Interviewer: The starting design is a nanobody against a TF-B3 domain-containing protein from Malvaceae.

Target: MENSGARNKKIKAEHDDINDPWCIKKKLCQSDISGGLSRLLLGSDCVESHILPFWNDDQIAKIKEGLPVTVLDCNTMTEHEMVFKKWNNGANVLMKNWVNDFVKRRELKLGDEIGLFWDNHCSIFKFAVLDQAAS

Nanobody: QVQLQESGGGLVQPGGSLRLSCAASGDISSINDVGWYRQSPGKQRELVATILGSGFVLHVYSVKGRFTISRENAKNAWYLQMNSLKPEDTGVYYCHAYRRRPRGSWGQGTQVTVSS

A model of the two together, with the target as the first chain:
């Protein structure tokens, strides 16, 4: 009787199954929500396969120190300035303003699923909350 | 410059349906993502649904299952099919073509009124 979440997932899944652009899909963990780190950790497989191949030598040269990027929140259609960085341990992150512009502004919680991809046509990242965790 | 024109609004009873249209003209090659927004009296304009260039649709929870956004590339047009309308859906509906340079383009809006 109370299967509204399953029905909503079925309706959304039908739309999501066609031309799904979200190469990064991530359920947020505690370190993504914590204000002290102010970063979103990205999966290396998608970064190497679906992001870095589109960047020129100048952009690649900057990822160690931090590449300025624009991120469009597609749920609100607002642009946010951030930094893509590859840390010395190989981790790929979006940082600068992550907590203020996303976690706080969107009230993101542990277990929320977000999507991210690089749109080479617009030369920006695109972000969305794809599924909200049960509170 | 991209120019957007909405149409299809009107007065409808609760439970009724309307189909909004958004037609684009001008420099349409730069349009990728299109969103529908609504503005109720005394409130800020809020996003209702977006269709990305890929065809992927995002929508707010309150319209899930009731509204369907689509596009018709041959006519440079986007549509919002609104079913099971409720009084809280009343407002002026706008389409918006996302752009980085300059700021995105807005239509002039079409009034939707859901009332007995």
């Amino acid at each position: 009787m109370e299967n509204s979440g399953a029905r909503n997932k079925k309706i959304k899944a039908e739309h999501d199954d066609i031309n799904d652009p979200w190469c990064i899909k991530k359920k947020l963990c505690q370190s993504d929500i914590s204000g002290g780190l102010s970063r979103l950790l990205l999966g290396s497989d998608c970064v190497e396969s679906h992001i870095l191949p589109f960047w020129n030598d100048d952009q690649i040269a900057k990822i160690k120190e931090g590449l300025p990027v624009t991120v469009l929140d597609c749920n609100t259609m607002t642009e946010h300035e951030m930094v893509f960085k590859k840390w010395n341990n190989g981790a790929n992150v979006l940082m600068k303003n992550w907590v203020n512009d996303f976690v706080k502004r969107r009230e993101l919680k542990l277990g929320d699923e977000i999507g991210l991809f690089w749109d080479n046509h617009c030369s920006i990242f695109k972000f969305a909350v794809l599924d909200q965790a049960a509170s | 410059q991209v120019q957007l024109q909405e149409s299809g609004g009107g007065l409808v009873q609760p439970g009724g349906s309307l189909r909004l249209s958004c037609a684009a003209s001008g420099d349409i090659s730069s349009i990728n993502d299109v969103g529908w927004y609504r503005q109720s009296p005394g409130k800020q304009r809020e996003l209702v649904a977006t269709i990305l260039g890929s065809g992927f649709v995002l929508h707010v929870y309150s319209v899930k299952g009731r509204f369907t956004i689509s596009r018709e590339n041959a006519k440079n047009a986007w549509y919002l099919q609104m079913n099971s309308l409720k009084p809280e859906d009343t407002g002026v509906y706008y389409c918006h073509a996302y752009r980085r340079r300059p700021r995105g383009s807005w239509g002039q809006g079409t009034q939707v009124t859901v009332s007995s």

How does it sit?

Designer: Every structure and outcome here is computed, not measured. Numbering runs sequentially along each chain, without an antibody scheme. The binder's CDR2 covers target P21, W22 and C74, while its CDR1 reaches D119, H121 and K126. Its CDR3 lies against L72, M77 and I124, and framework residues meet N75 and M77.

Interviewer: What does the first step, L52F with F56G, do?

Designer: In CDR2, L52 rests on target W22 and C74, and F56 on D20, P21, W22 and L130. The double substitution is expected to be a stronger binder and becomes the reference. The pose shifts, with F52 adding P21, F117 and K126 while G56 only grazes the target. The new ring may fill a largely hydrophobic patch better, but neither substitution can be credited alone.

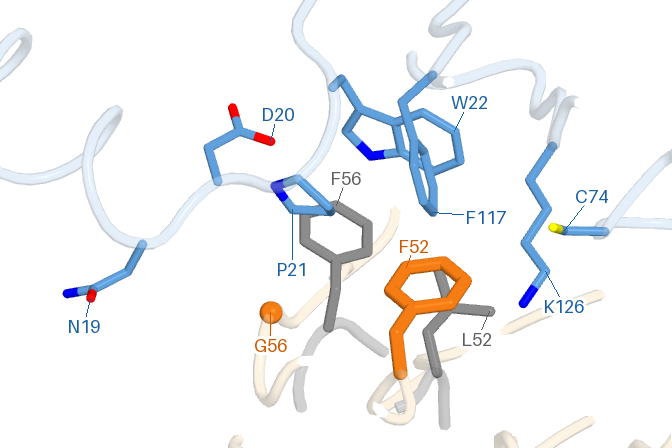
L52F and F56G near target P21, W22, C74 and F117, with old side chains gray, new ones orange and target residues blue. These views use one predicted model apiece and draw its polar contacts as dashes; some don't hold up in repeat predictions, and the text doesn't count them.

Interviewer: What about D33Y in CDR1?

Designer: D33 forms a salt bridge with target K126, though it also lies near the like-charged D119. The variant underperforms badly in silico. No reliable pose emerges, so lost charge pairing and added bulk are only plausible explanations.

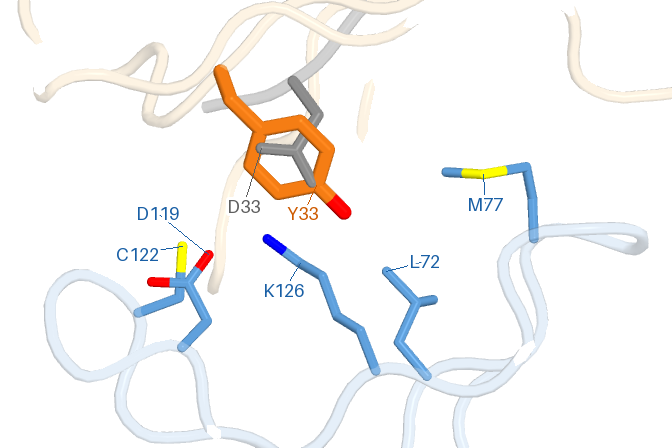
D33Y with target D119 and K126.

Interviewer: And D33Y together with H96R?

Designer: Besides removing that salt bridge, this replaces a CDR3 histidine lying against target M77. The pair is predicted to be very harmful, and the binder cannot be placed confidently. D33Y does that alone, so arginine's own effect is unclear.

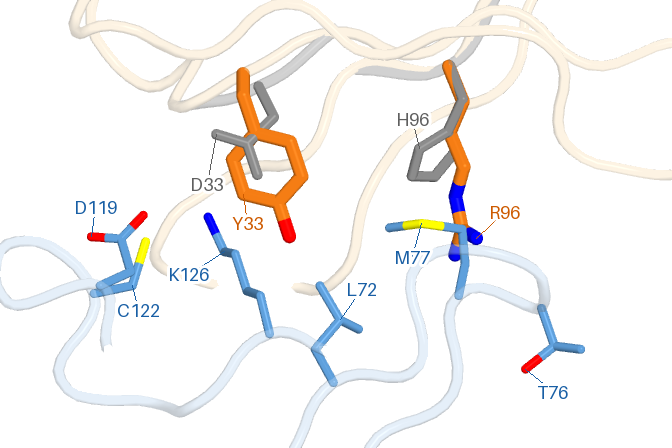
D33Y and H96R laid onto the earlier pose, near target M77, D119 and K126.

Interviewer: How do F52V and Y98L fare?

Designer: F52 fills the patch around target W22. Y98, in CDR3, contacts L72, M77 and I124 and hydrogen-bonds to E79. A much weaker binder is expected. The pose moves, V52 keeps only P21, L98 makes glancing contacts, and binder R100 loses its hold on T70, S123 and I124. Smaller side chains probably underfill these surfaces, in unknown shares.

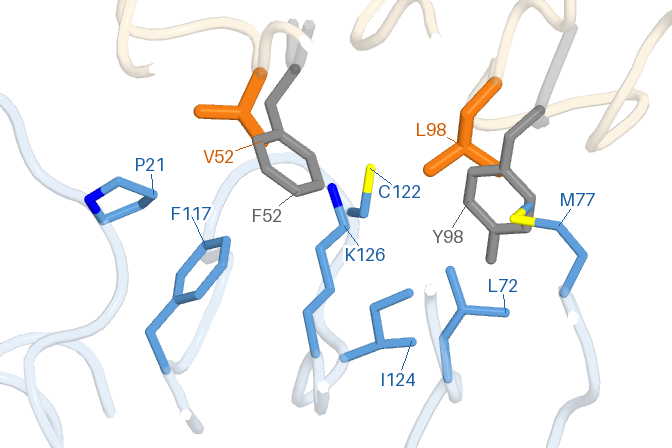
F52V and Y98L with target P21, L72, M77 and F117.

Interviewer: Then Y98M by itself?

Designer: This replaces the ring on target L72, M77 and I124, along with its hydroxyl. It underperforms by a wide margin in silico. Methionine keeps L72 and M77 but loses I124 and E79, and binder R100's hydrogen bonds disappear. Hydrophobicity alone seems insufficient without a flat, rigid shape.

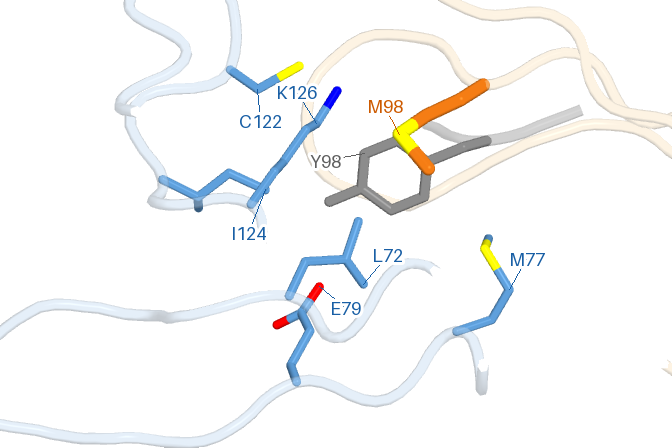
Y98M among target L72, M77, E79 and I124.

Interviewer: What happens with N32P?

Designer: In the reference, this CDR1 asparagine touches target C122 and hydrogen-bonds to K126. Proline is predicted to be harmful. It makes no lasting contact, perhaps because it lacks a polar side chain and constrains the loop.

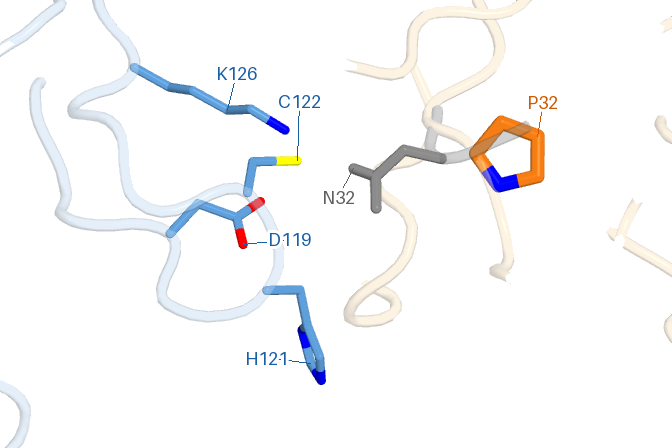
N32P beside target C122 and K126.

Interviewer: And Y98E?

Designer: The tyrosine covers target L72, M77 and I124 and bonds to E79. With glutamate, the design is expected to be a far weaker binder. There is no trustworthy pose, but an acid would presumably suit neither the hydrophobic surface nor the negative E79.

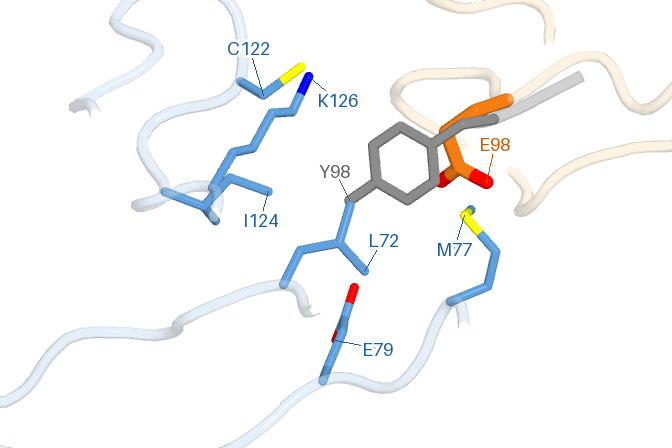
Y98E with target L72, M77, E79 and I124.

Interviewer: What does H96Y do?

Designer: H96 leans on target M77. The substitution underperforms in silico. Tyrosine leans on the same methionine, so the contacts don't explain the loss.

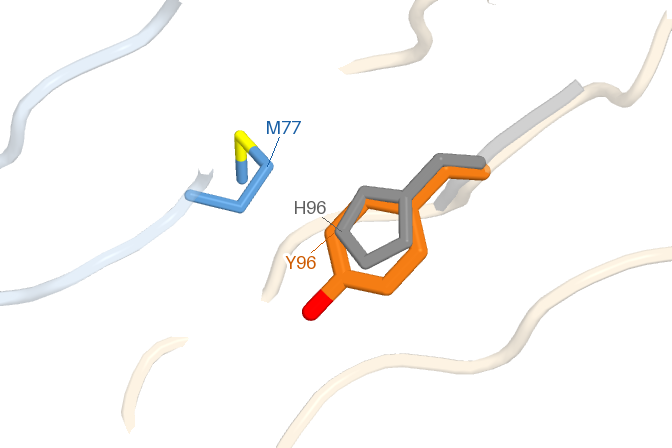
H96Y next to target M77.

Interviewer: How about L58S in CDR2?

Designer: L58 sits against target W22. Serine is predicted to be very helpful, and this design becomes the reference. S58 hydrogen-bonds to W22 while touching both it and P21. Binder Y37 gains contact with N75, though R100 loses its bond to S123. A small polar group likely lets the loop settle against the tryptophan.

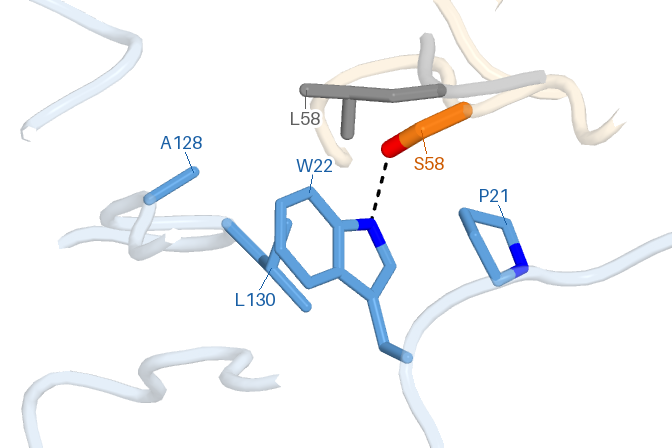
L58S near target P21, W22, A128 and L130.

Interviewer: What of Y98M with R100Q?

Designer: Y98 now contacts target L72, M77 and E79, while R100 has no consistent partner. The combination is expected to be a weaker binder. M98 retains only M77, Q100 brushes H121 and C122, and binder N32 leaves C122. Losing the ring could account for this, though glutamine's part isn't isolated.

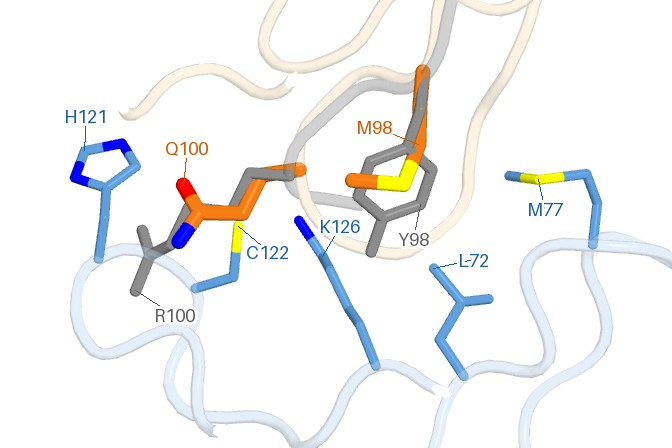
Y98M and R100Q near target L72, M77, H121 and C122, with the old binder laid onto the new pose.

Interviewer: And N32D?

Designer: N32 rests against target C122. Aspartate is predicted to be harmless, with no clear gain, so the reference stays. It keeps C122 and adds a hydrogen bond to H121. Unlike proline, it preserves asparagine's size and polarity, which may be enough.

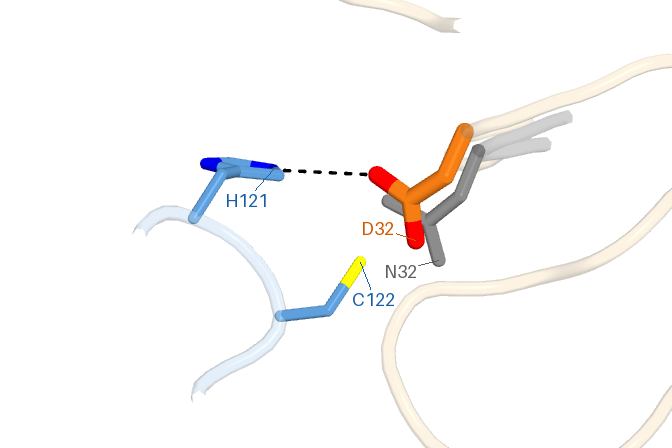
N32D beside target H121 and C122.

Interviewer: What does G55H bring to CDR2?

Designer: G55 scarcely reaches target N19. The variant performs about level in silico and isn't kept. Histidine meets F117 and D119, and binder R100 regains S123, but Y37 loses N75. Those changes may cancel out.

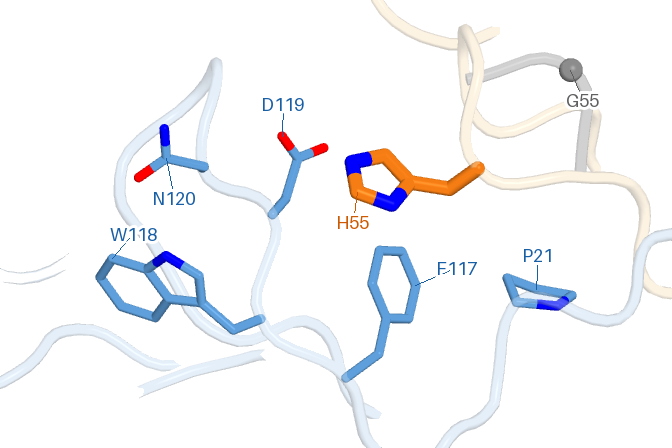
G55H near target F117 and D119, with the old binder laid onto the new pose.

Interviewer: How does Y98S go?

Designer: The tyrosine spans target L72 and M77 and bonds to E79. Serine is predicted to be harmful. It only skims M77, and binder N32 loses C122. It is probably too short to cover the surface or reach E79.

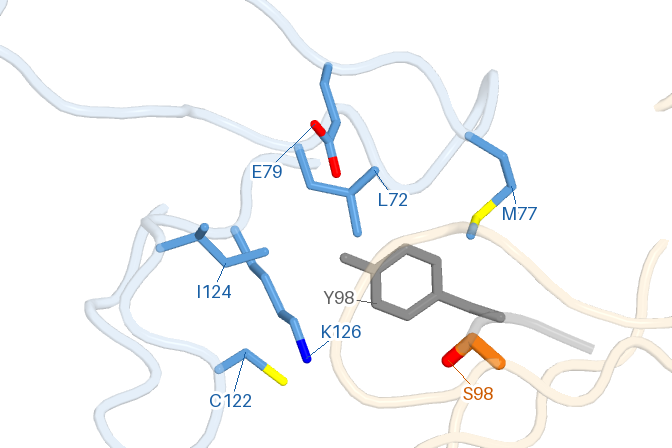
Y98S with target L72, M77 and E79.

Interviewer: And P102L in CDR3?

Designer: P102 makes no steady contact with the target. The variant outperforms the reference in silico and replaces it. Leucine has no regular partner either, but binder R100 now lies against target C122. Removing proline may let the loop adjust, although the contacts give little direct explanation.

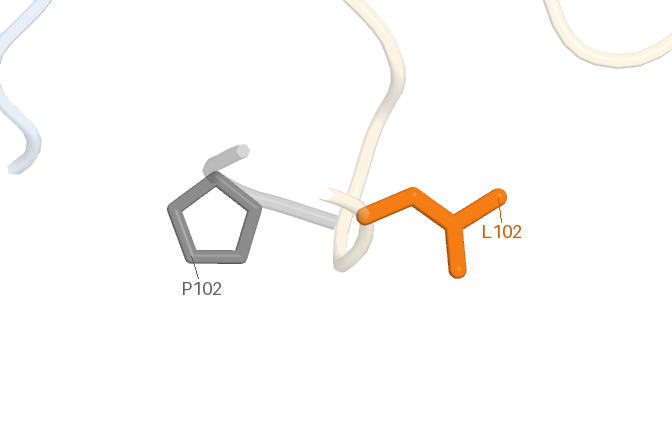
P102L with the old binder laid onto the new pose and no target residue close enough to draw.

Interviewer: What about Y98F?

Designer: Y98 lies on target L72, M77 and I124, with its hydroxyl bonded to E79. Phenylalanine is predicted to be harmless but no improvement, so tyrosine stays. It keeps the hydrophobic contacts and loses the bond, suggesting that the ring matters more than the hydroxyl.

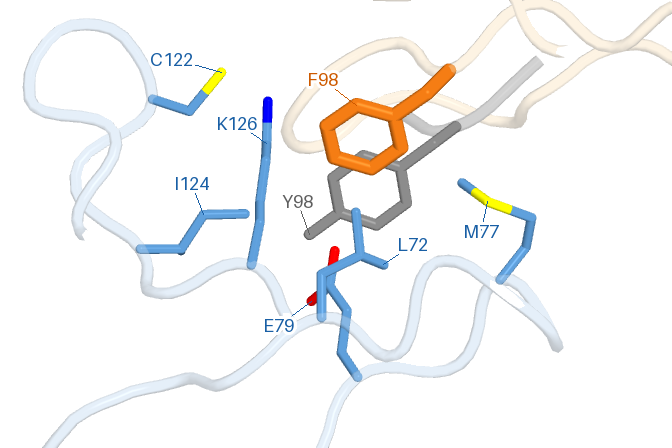
Y98F among target L72, M77, E79 and I124.

Interviewer: Which design comes out best overall?

Designer: The one carrying L52F, F56G, L58S and P102L. It is expected to be a much stronger binder than the start, and its interface is confidently modelled.

Final sequence: QVQLQESGGGLVQPGGSLRLSCAASGDISSINDVGWYRQSPGKQRELVATIFGSGGVSHVYSVKGRFTISRENAKNAWYLQMNSLKPEDTGVYYCHAYRRRLRGSWGQGTQVTVSS

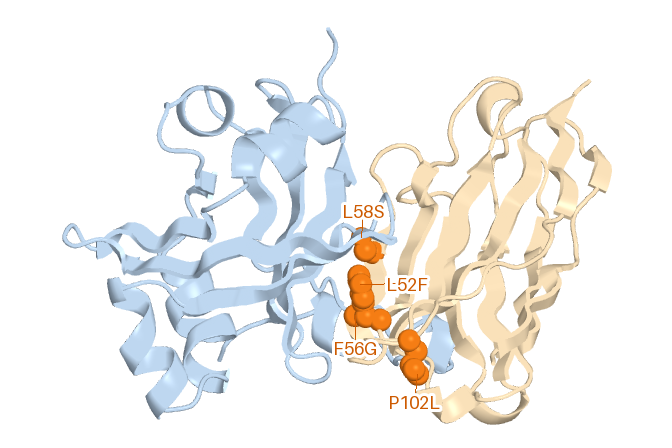
The whole final complex, with the target pale blue, the binder pale orange and side chains that differ from the start as orange spheres.

Interviewer: So what does this target want from a binder?

Designer: The predictions favor an aromatic ring at binder position 98, over target L72, M77 and I124. They favor phenylalanine at 52, against P21, W22, C74 and F117, with glycine at 56, though that evidence comes from paired substitutions. Position 58 suits a small hydrogen-bonding side chain facing W22.

Around that core, they favor aspartate at 33 for target K126, asparagine or aspartate at 32, histidine at 96, and leucine over proline at 102. In the final model, binder R100 also forms a salt bridge with E79, and framework Y37 and L47 cover the C74 and N75 loop. The predictions argue against a nonaromatic residue at 98, tyrosine at 33 or 96, and proline at 32.